# Designing a minibinder for a BamD-like protein

The target is an outer membrane lipoprotein BamD-like domain-containing protein from Ignavibacteriota.

Target sequence: MKKAATLLTLSLLLFSACNSNKDKELLESANAKANAKNYSEALKDYQKIIDDYSSSDNAAESYFAIAAMYHMYQIPNISNEESLKKAIGYYHKLYEEFPKNEKSSKALFMAAFIEANELKKIDDARKSYETFLKEYPNHELASQAKIELGNLGKTPEEILQNRTASK

Starting binder: MSEEKKKKFKELKKEILKLEKESDDPEIKILVKYLGLPGPAALMFLMRLLGPRAKEFTFEEVEEIAEEFEEIVK

This is the structural model for those sequences.
């Protein structure tokens, strides 16, 4: 009786561990495709993780990976502007769905940076940097986010000449 | 890192350092200046500086390049 219950308990633990790795295996496959610069096939795998394992940290990783591929113009047959808009969408979705994930703070910062400096969407960038500082006030990027927020709407000349260390 | 990656990385570093010396464009100066920032901040400025050329690299390669500029600027 006691030995049989112990074996059953151990077997359930092993079975549970095996089942928890299916999305991880798909993520590793997607990452290998991306590292081989097979981006369109990697995208399909990342999207499958998001669709089928929507609550997993591996879905969070997949949001970031997709956003990064669009941010780096690695997905073909779209304009540069459309690619950046998709990148922002996936970065925002990551922090919205997984605010505690380690990549979500970086994703929100990256979205804000694109909005401000690439697309010149100053109001969107302000909201994104303000959200970053509210959600991640002690993050290593918090000081840089404050600088970027303060620089919104300034010309490059103003930023260089007036790089004020003001308190 | 492969020999091809090392050559590509060295060529990019040389090109960026030349831009710093020769450019009067204030946006370029901001981008190059901020490549000395720690990790994630430097990465963003490198990606902005590369623009569409970013597709020549994987994300991991861009992270490695950004870390190398942090060391050089120090």
């Amino acid at each position: 009786m006691k030995k049989a219950a112990t074996l059953l308990t151990l077997s359930l633990l092993l079975f549970s561990a095996c089942n928890s790795n299916k999305d991880k295996e798909l993520l590793e496959s997607a990452n290998a495709k991306a590292n081989a610069k097979n981006y369109s096939e990697a995208l399909k795998d990342y999207q499958k993780i998001i669709d089928d394992y929507s609550s997993s940290d591996n879905a969070a990783e997949s949001y970031f990976a997709i956003a990064a591929m669009y941010h780096m113009y690695q997905i073909p047959n779209i304009s540069n502007e459309e690619s950046l808009k998709k990148a922002i969408g996936y970065y925002h979705k990551l922090y919205e769905e997984f605010p505690k994930n380690e990549k979500s703070s970086k994703a929100l910062f990256m979205a804000a940076f694109i909005e401000a400096n690439e697309l010149k969407k100053i109001d969107d960038a302000r909201k994104s940097y303000e959200t970053f500082l509210k959600e991640y006030p002690n993050h290593e990027l918090a000081s840089q986010a404050k600088i970027e927020l303060g620089n919104l709407g300034k010309t490059p000349e103003e930023i260089l000449q007036n790089r004020t260390a003001s308190k | 890192m492969s020999e091809e990656k090392k050559k590509k990385f060295k060529e990019l570093k040389k090109e960026i350092l030349k831009l710093e010396k020769e450019s009067d464009d204030p946006e370029i100066k901001i981008l190059v200046k901020y490549l000395g920032l720690p990790g994630p901040a430097a990465l963003m400025f490198l990606m902005r500086l590369l623009g569409p050329r970013a597709k020549e690299f994987t994300f991991e390669e861009v992270e490695e390049i950004a870390e190398e500029f942090e060391e050089i600027v120090k």

Every structure and outcome here comes from computational prediction, and none has been measured in an assay.

## 1. Y34F, P40Y, G51L, P52Y

With these four changes to the binder, computed binding goes down sharply. The variant has no reliable pose, so its contacts cannot be read. Originally, binder P40 rests against target K106, E140 and L141, and binder P52 against target Y73. Tyrosines may be too bulky there, though no change is tested alone. The starting sequence remains the working design.

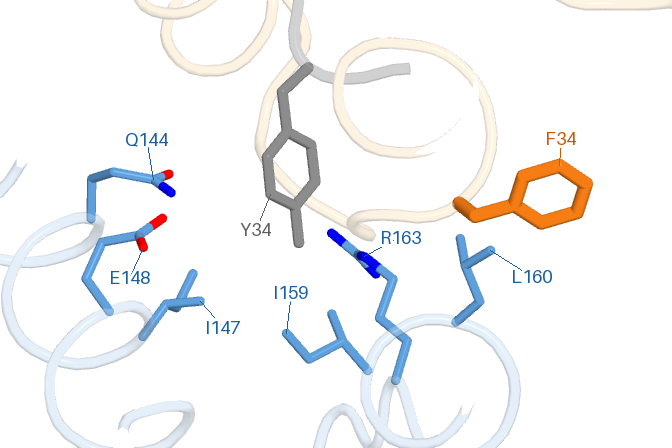
Y34F overlaid on the earlier pose near target Q144, I147, E148 and R163, with the old side chain gray, the new one orange and target residues blue. These views use one predicted model apiece and draw its polar contacts as dashes; the text goes by what most predictions agree on, which may be fewer bonds.

## 2. F45V

Predicted affinity decreases with F45V, and it is not kept. In binder helix 3, F45 lies against target F113, which valine only grazes. Binder R48 also loses contact with that ring. Reduced packing around F113 is the likely cost in this background.

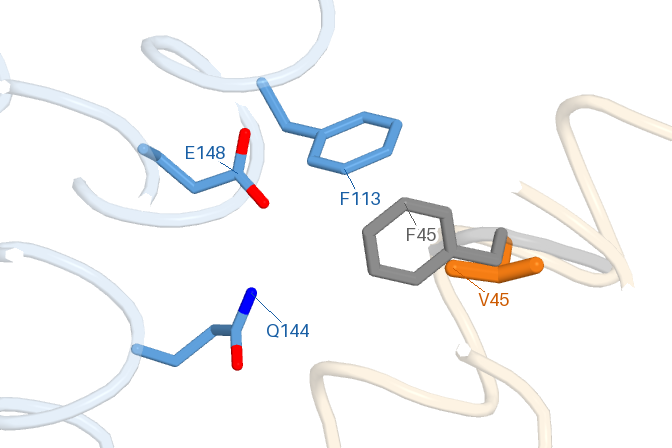
F45V beside target F113, Q144 and E148.

## 3. K33I, L37Q

Combining K33I and L37Q gives what is expected to be a stronger binder. K33, in binder helix 2, places a positive charge near target R163. Isoleucine removes that charge and lightly touches target L160 and R163.

In the following loop, Q37 brushes target Q144, as leucine did, and also R163, while binder A41 gains packing against Q144. Relief of charge repulsion is a plausible explanation, but the two changes cannot be separated. Both enter the working design.

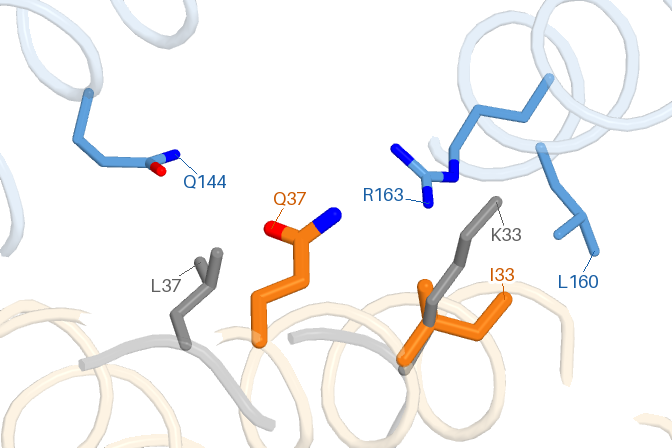
K33I and L37Q near target Q144, L160 and R163.

## 4. E27N, Y34F, R48Q, E63K

This variant is expected to be a weaker binder and is set aside. Glutamine at binder position 48 still lies against target F113 and E118 but, being neutral, loses arginine's salt bridge to E118. That is the clearest suspect.

Binder position 63 also gives up a faint contact with target K106. N27 keeps the packing on target P156, and F34 settles more closely against target I159 and R163, evidently without making up the difference.

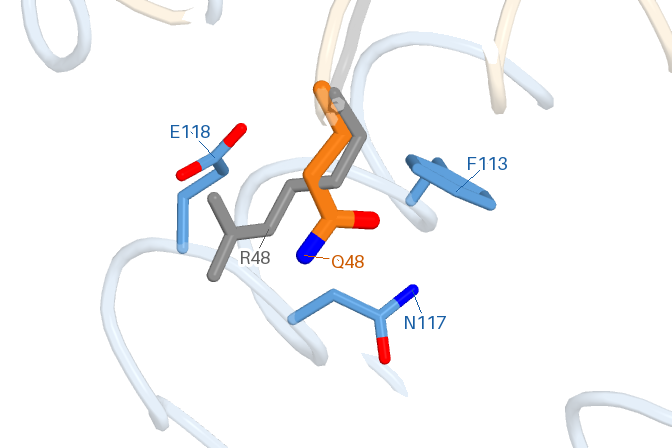
R48Q beside target F113, N117 and E118.

## 5. E20K, Q37K, F45A

Computed binding goes up with these three changes, and all are carried forward. Binder K37 packs against target Q144 and hydrogen-bonds to it, where glutamine made only glancing contact. Position 20 stays off the interface.

F45A gives up packing on target F113 and Q144, and binder P40, M44 and R48 each lose some contact. However, binder Y34 now lies against F113 and hydrogen-bonds to target E148, and binder I33 packs on target R163. Alanine may make room for this arrangement. Since valine alone was unfavorable, though, a smaller residue 45 cannot simply take the credit.

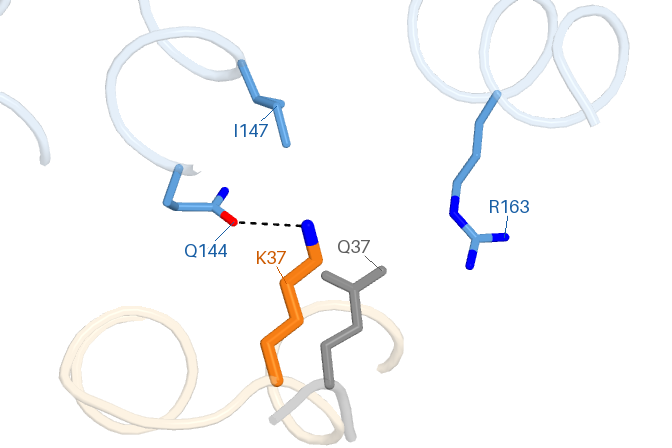
Q37K near target Q144, I147 and R163.

## 6. E27G, K37R, L43M, G51R

Predicted affinity decreases steeply for this set, so the working design stands. Binder R37 keeps the hydrogen bond to target Q144 but brings its positive charge close to target R163. Glycine at 27 retains little contact with target P156, and binder P52 and F59 lose their packing on target Y73 and M72, respectively.

There are gains too: binder M43 packs on target M110, and binder R51 meets target Y73 and forms a salt bridge with E118. Repulsion and lost packing probably outweigh them.

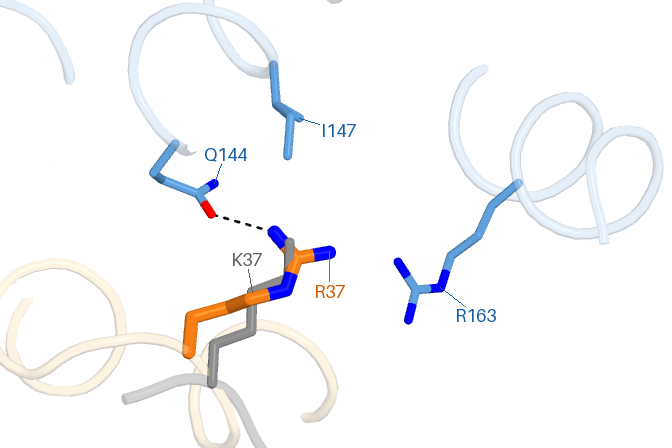
K37R near target Q144, I147 and R163.

## 7. I30R, R48G, F57K

The variant with I30R, R48G and F57K is expected to be a much weaker binder and is dropped. No dependable pose emerges. In the working design, binder I30 sits against target P156, I159 and L160, a hydrophobic patch that should suit arginine poorly. Glycine at 48 cannot supply the salt bridge to target E118. Binder F57 hydrogen-bonds to target Y39 and Q74 through its backbone, so the effect of lysine there is harder to judge.

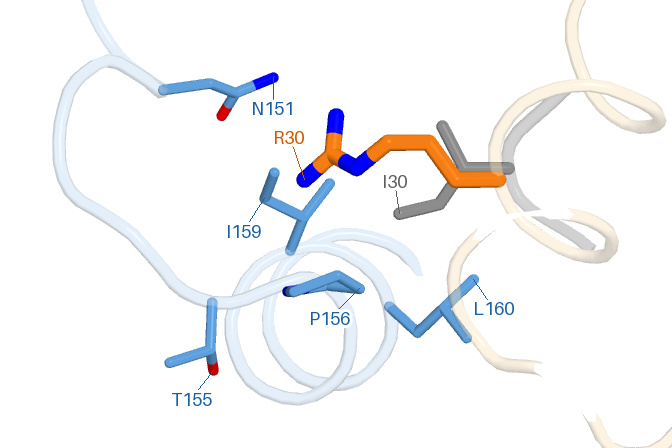
I30R overlaid on the earlier pose, near target P156, I159 and L160.

## 8. E56R

Computed binding is essentially unchanged by E56R, and glutamate stays. Either residue, in binder helix 4, makes a backbone hydrogen bond to target K37. A contact made through the main chain would explain why reversing the charge matters so little.

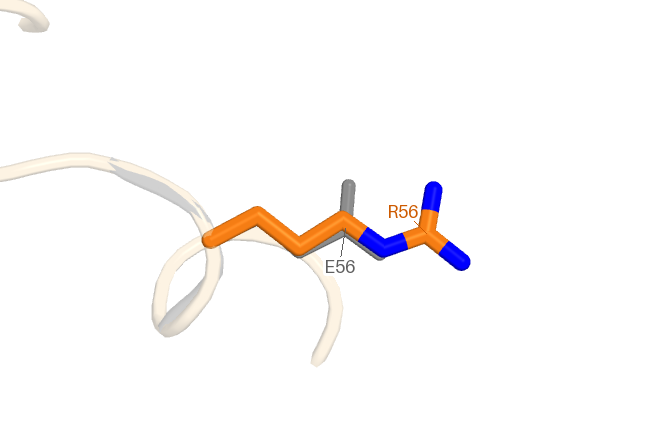
E56R, with no target residue close enough to be drawn.

## 9. A41V

With A41V alone, predicted affinity increases. Valine in binder helix 3 packs against target Q144 as alanine did, and binder Y34 gains a hydrogen bond to that same glutamine. The branched side chain probably fills the space better and helps seat its neighbors. V41 joins the working design.

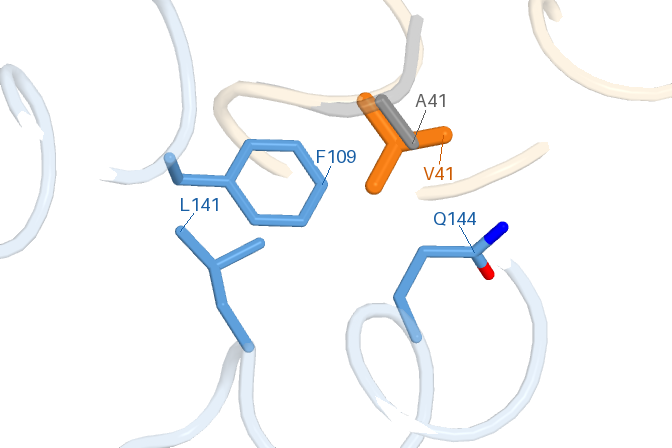
A41V beside target F109, L141 and Q144.

## 10. M44A, E60S, V62I, F69I

Computed binding goes up for this combination, which becomes the working design. Alanine at binder position 44 keeps the packing on target M110 and F113 but no longer reaches H71. Meanwhile, binder V41 gains contact with target F109, perhaps because the smaller neighbor lets helix 3 settle closer.

In binder helix 5, I62 lies against target M72 as valine did, S60 loses a faint contact with target N35, and position 69 remains off the interface. The benefit cannot be assigned to any one change.

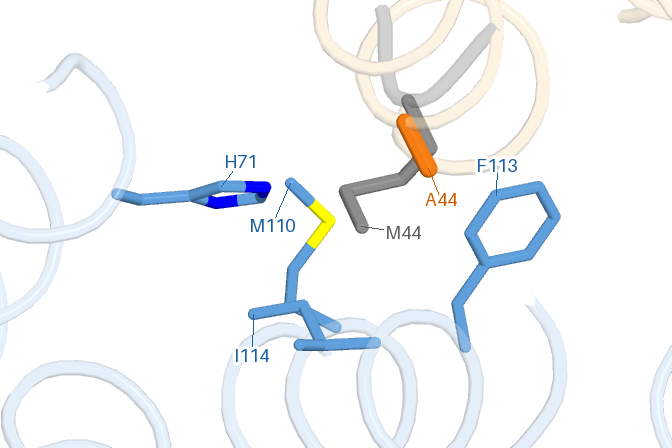
M44A among target H71, M110, F113 and I114.

## 11. E56N

E56N leaves predicted affinity about level and is not adopted. Glutamate now only brushes target K37, whereas asparagine makes a backbone hydrogen bond to it. As with arginine, the side chain at this binder position seems to count for little.

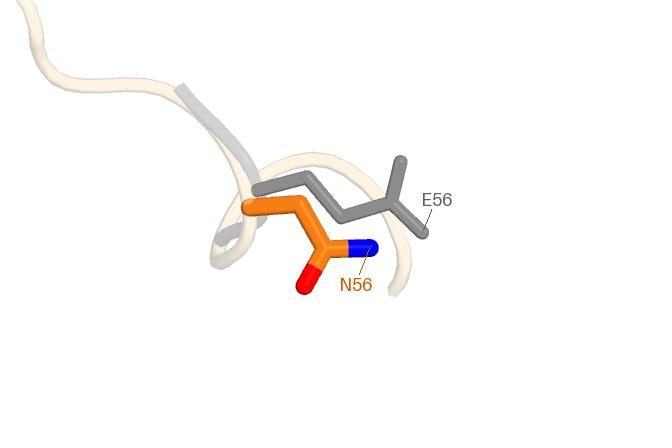
E56N, with no target residue near enough to show.

## 12. A45E, R48V, F59Y

Computed binding falls a long way with these changes, and none is retained. The pose is too uncertain to interpret, but the old contacts suggest reasons. Binder F59 packs against target F64, A68 and M72, a nonpolar site where a tyrosine hydroxyl may lack a partner. A45E introduces a charge near target F113, and R48V removes the partner of target E118.

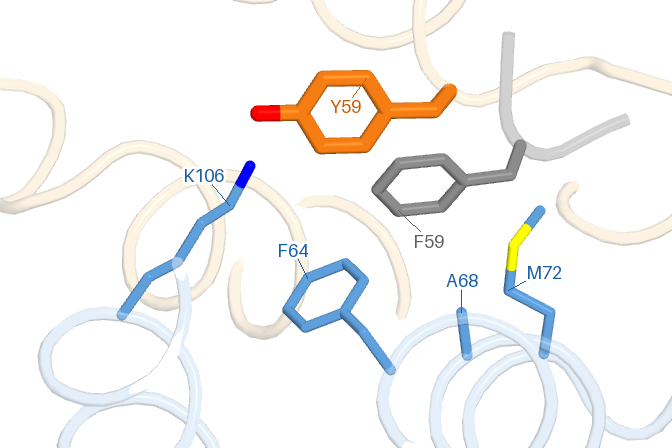
F59Y overlaid on the earlier pose, beside target F64, A68, M72 and K106.

## 13. P26Y, R48H, K55L

Together, these three are expected to make a far weaker binder, with no trustworthy pose, and the working design is unchanged. Binder P26 normally rests against target P156 and E157, where tyrosine may not fit. Histidine at 48 is shorter than arginine and mostly neutral, making it a poor partner for target E118. Binder K55 bonds to target M72 backbone to backbone, which leucine could in principle preserve.

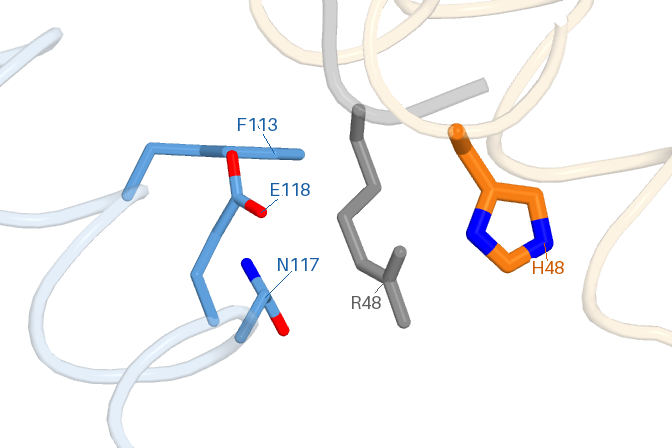
R48H overlaid on the earlier pose, near target F113, N117 and E118.

## 14. P26S, R48A, K55Q

Here predicted affinity decreases greatly, and the variant is discarded. Binder A48 still touches target E118, but without a salt bridge. Serine at 26 only skims target P156 and loses E157, while binder Y34 loses its hydrogen bond to target Q144.

Binder Q55 preserves the backbone bond to target M72 and adds packing on Y73, so positions 26 and 48 are the likelier causes.

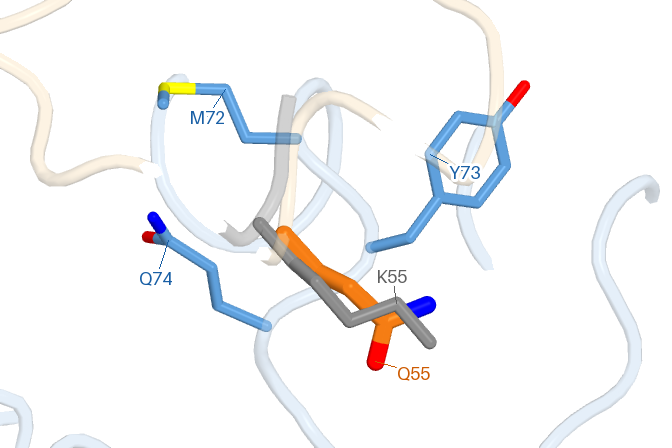
K55Q beside target M72, Y73 and Q74.

## 15. P26S, K29A, A45G

Computed binding goes down heavily with this trio, which is not carried forward. Binder S26 trades proline's packing for a backbone hydrogen bond to target E157, and the contacts of helix 2 shift. Binder A29 adds target P156 to its contact with L160, and binder V32 and I33 gain packing on the same patch. However, binder E27 loses target P156, and binder I30 loses target I159 and L160.

Displacing I30 may be the main cost. Glycine at 45 grazes target F113 just as alanine did, but could also loosen helix 3.

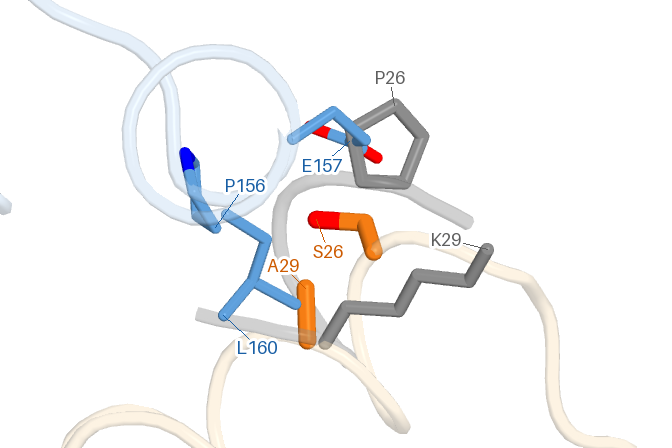
P26S and K29A near target P156, E157 and L160, with the old binder overlaid on the new pose.

## The resulting design

The best design overall is variant 10, which has a confidently modelled interface and is expected to be a much stronger binder than the start. It carries E20K, K33I, L37K, A41V, M44A, F45A, E60S, V62I and F69I.

Final binder: MSEEKKKKFKELKKEILKLKKESDDPEIKILVIYLGKPGPVALAALMRLLGPRAKEFTFSEIEEIAEEIEEIVK

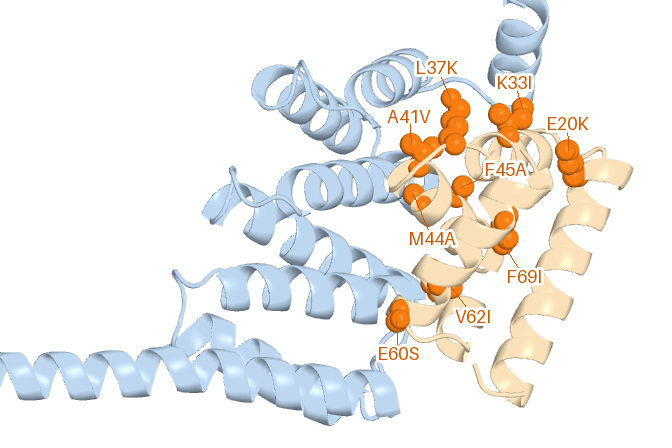
The whole final complex, with the target pale blue, the binder pale orange and side chains that differ from the start as orange spheres.

## What this target wants

The predictions favor nonpolar packing along three parts of the target. Binder P26 and I30 cover the patch around target P156, I159 and L160. Binder P40, V41, L43 and A44 fit against the surface formed by target K106, F109, M110, F113 and L141, with valine preferred over alanine at 41. Binder M47, F59 and I62 gather around target M72, with F59 also reaching F64 and A68.

Among polar contacts, the predictions favor arginine at binder position 48, opposite target E118. Every variant replacing it fares worse, although always alongside other changes. Binder Y34 hydrogen-bonds to target Q144 and E148, binder K37 to target Q144, and binder E63 pairs with target K106. Binder K55 and F57 add backbone hydrogen bonds, while position 56 tolerates both substitutions tried.

Mostly on the evidence of combined changes, the predictions argue against placing positive charge close to target R163, replacing binder P26, or putting polar groups at binder positions 30 and 59. Position 45 appears to depend on context: valine alone is worse than phenylalanine, yet alanine belongs to the best design, where binder Y34 covers target F113.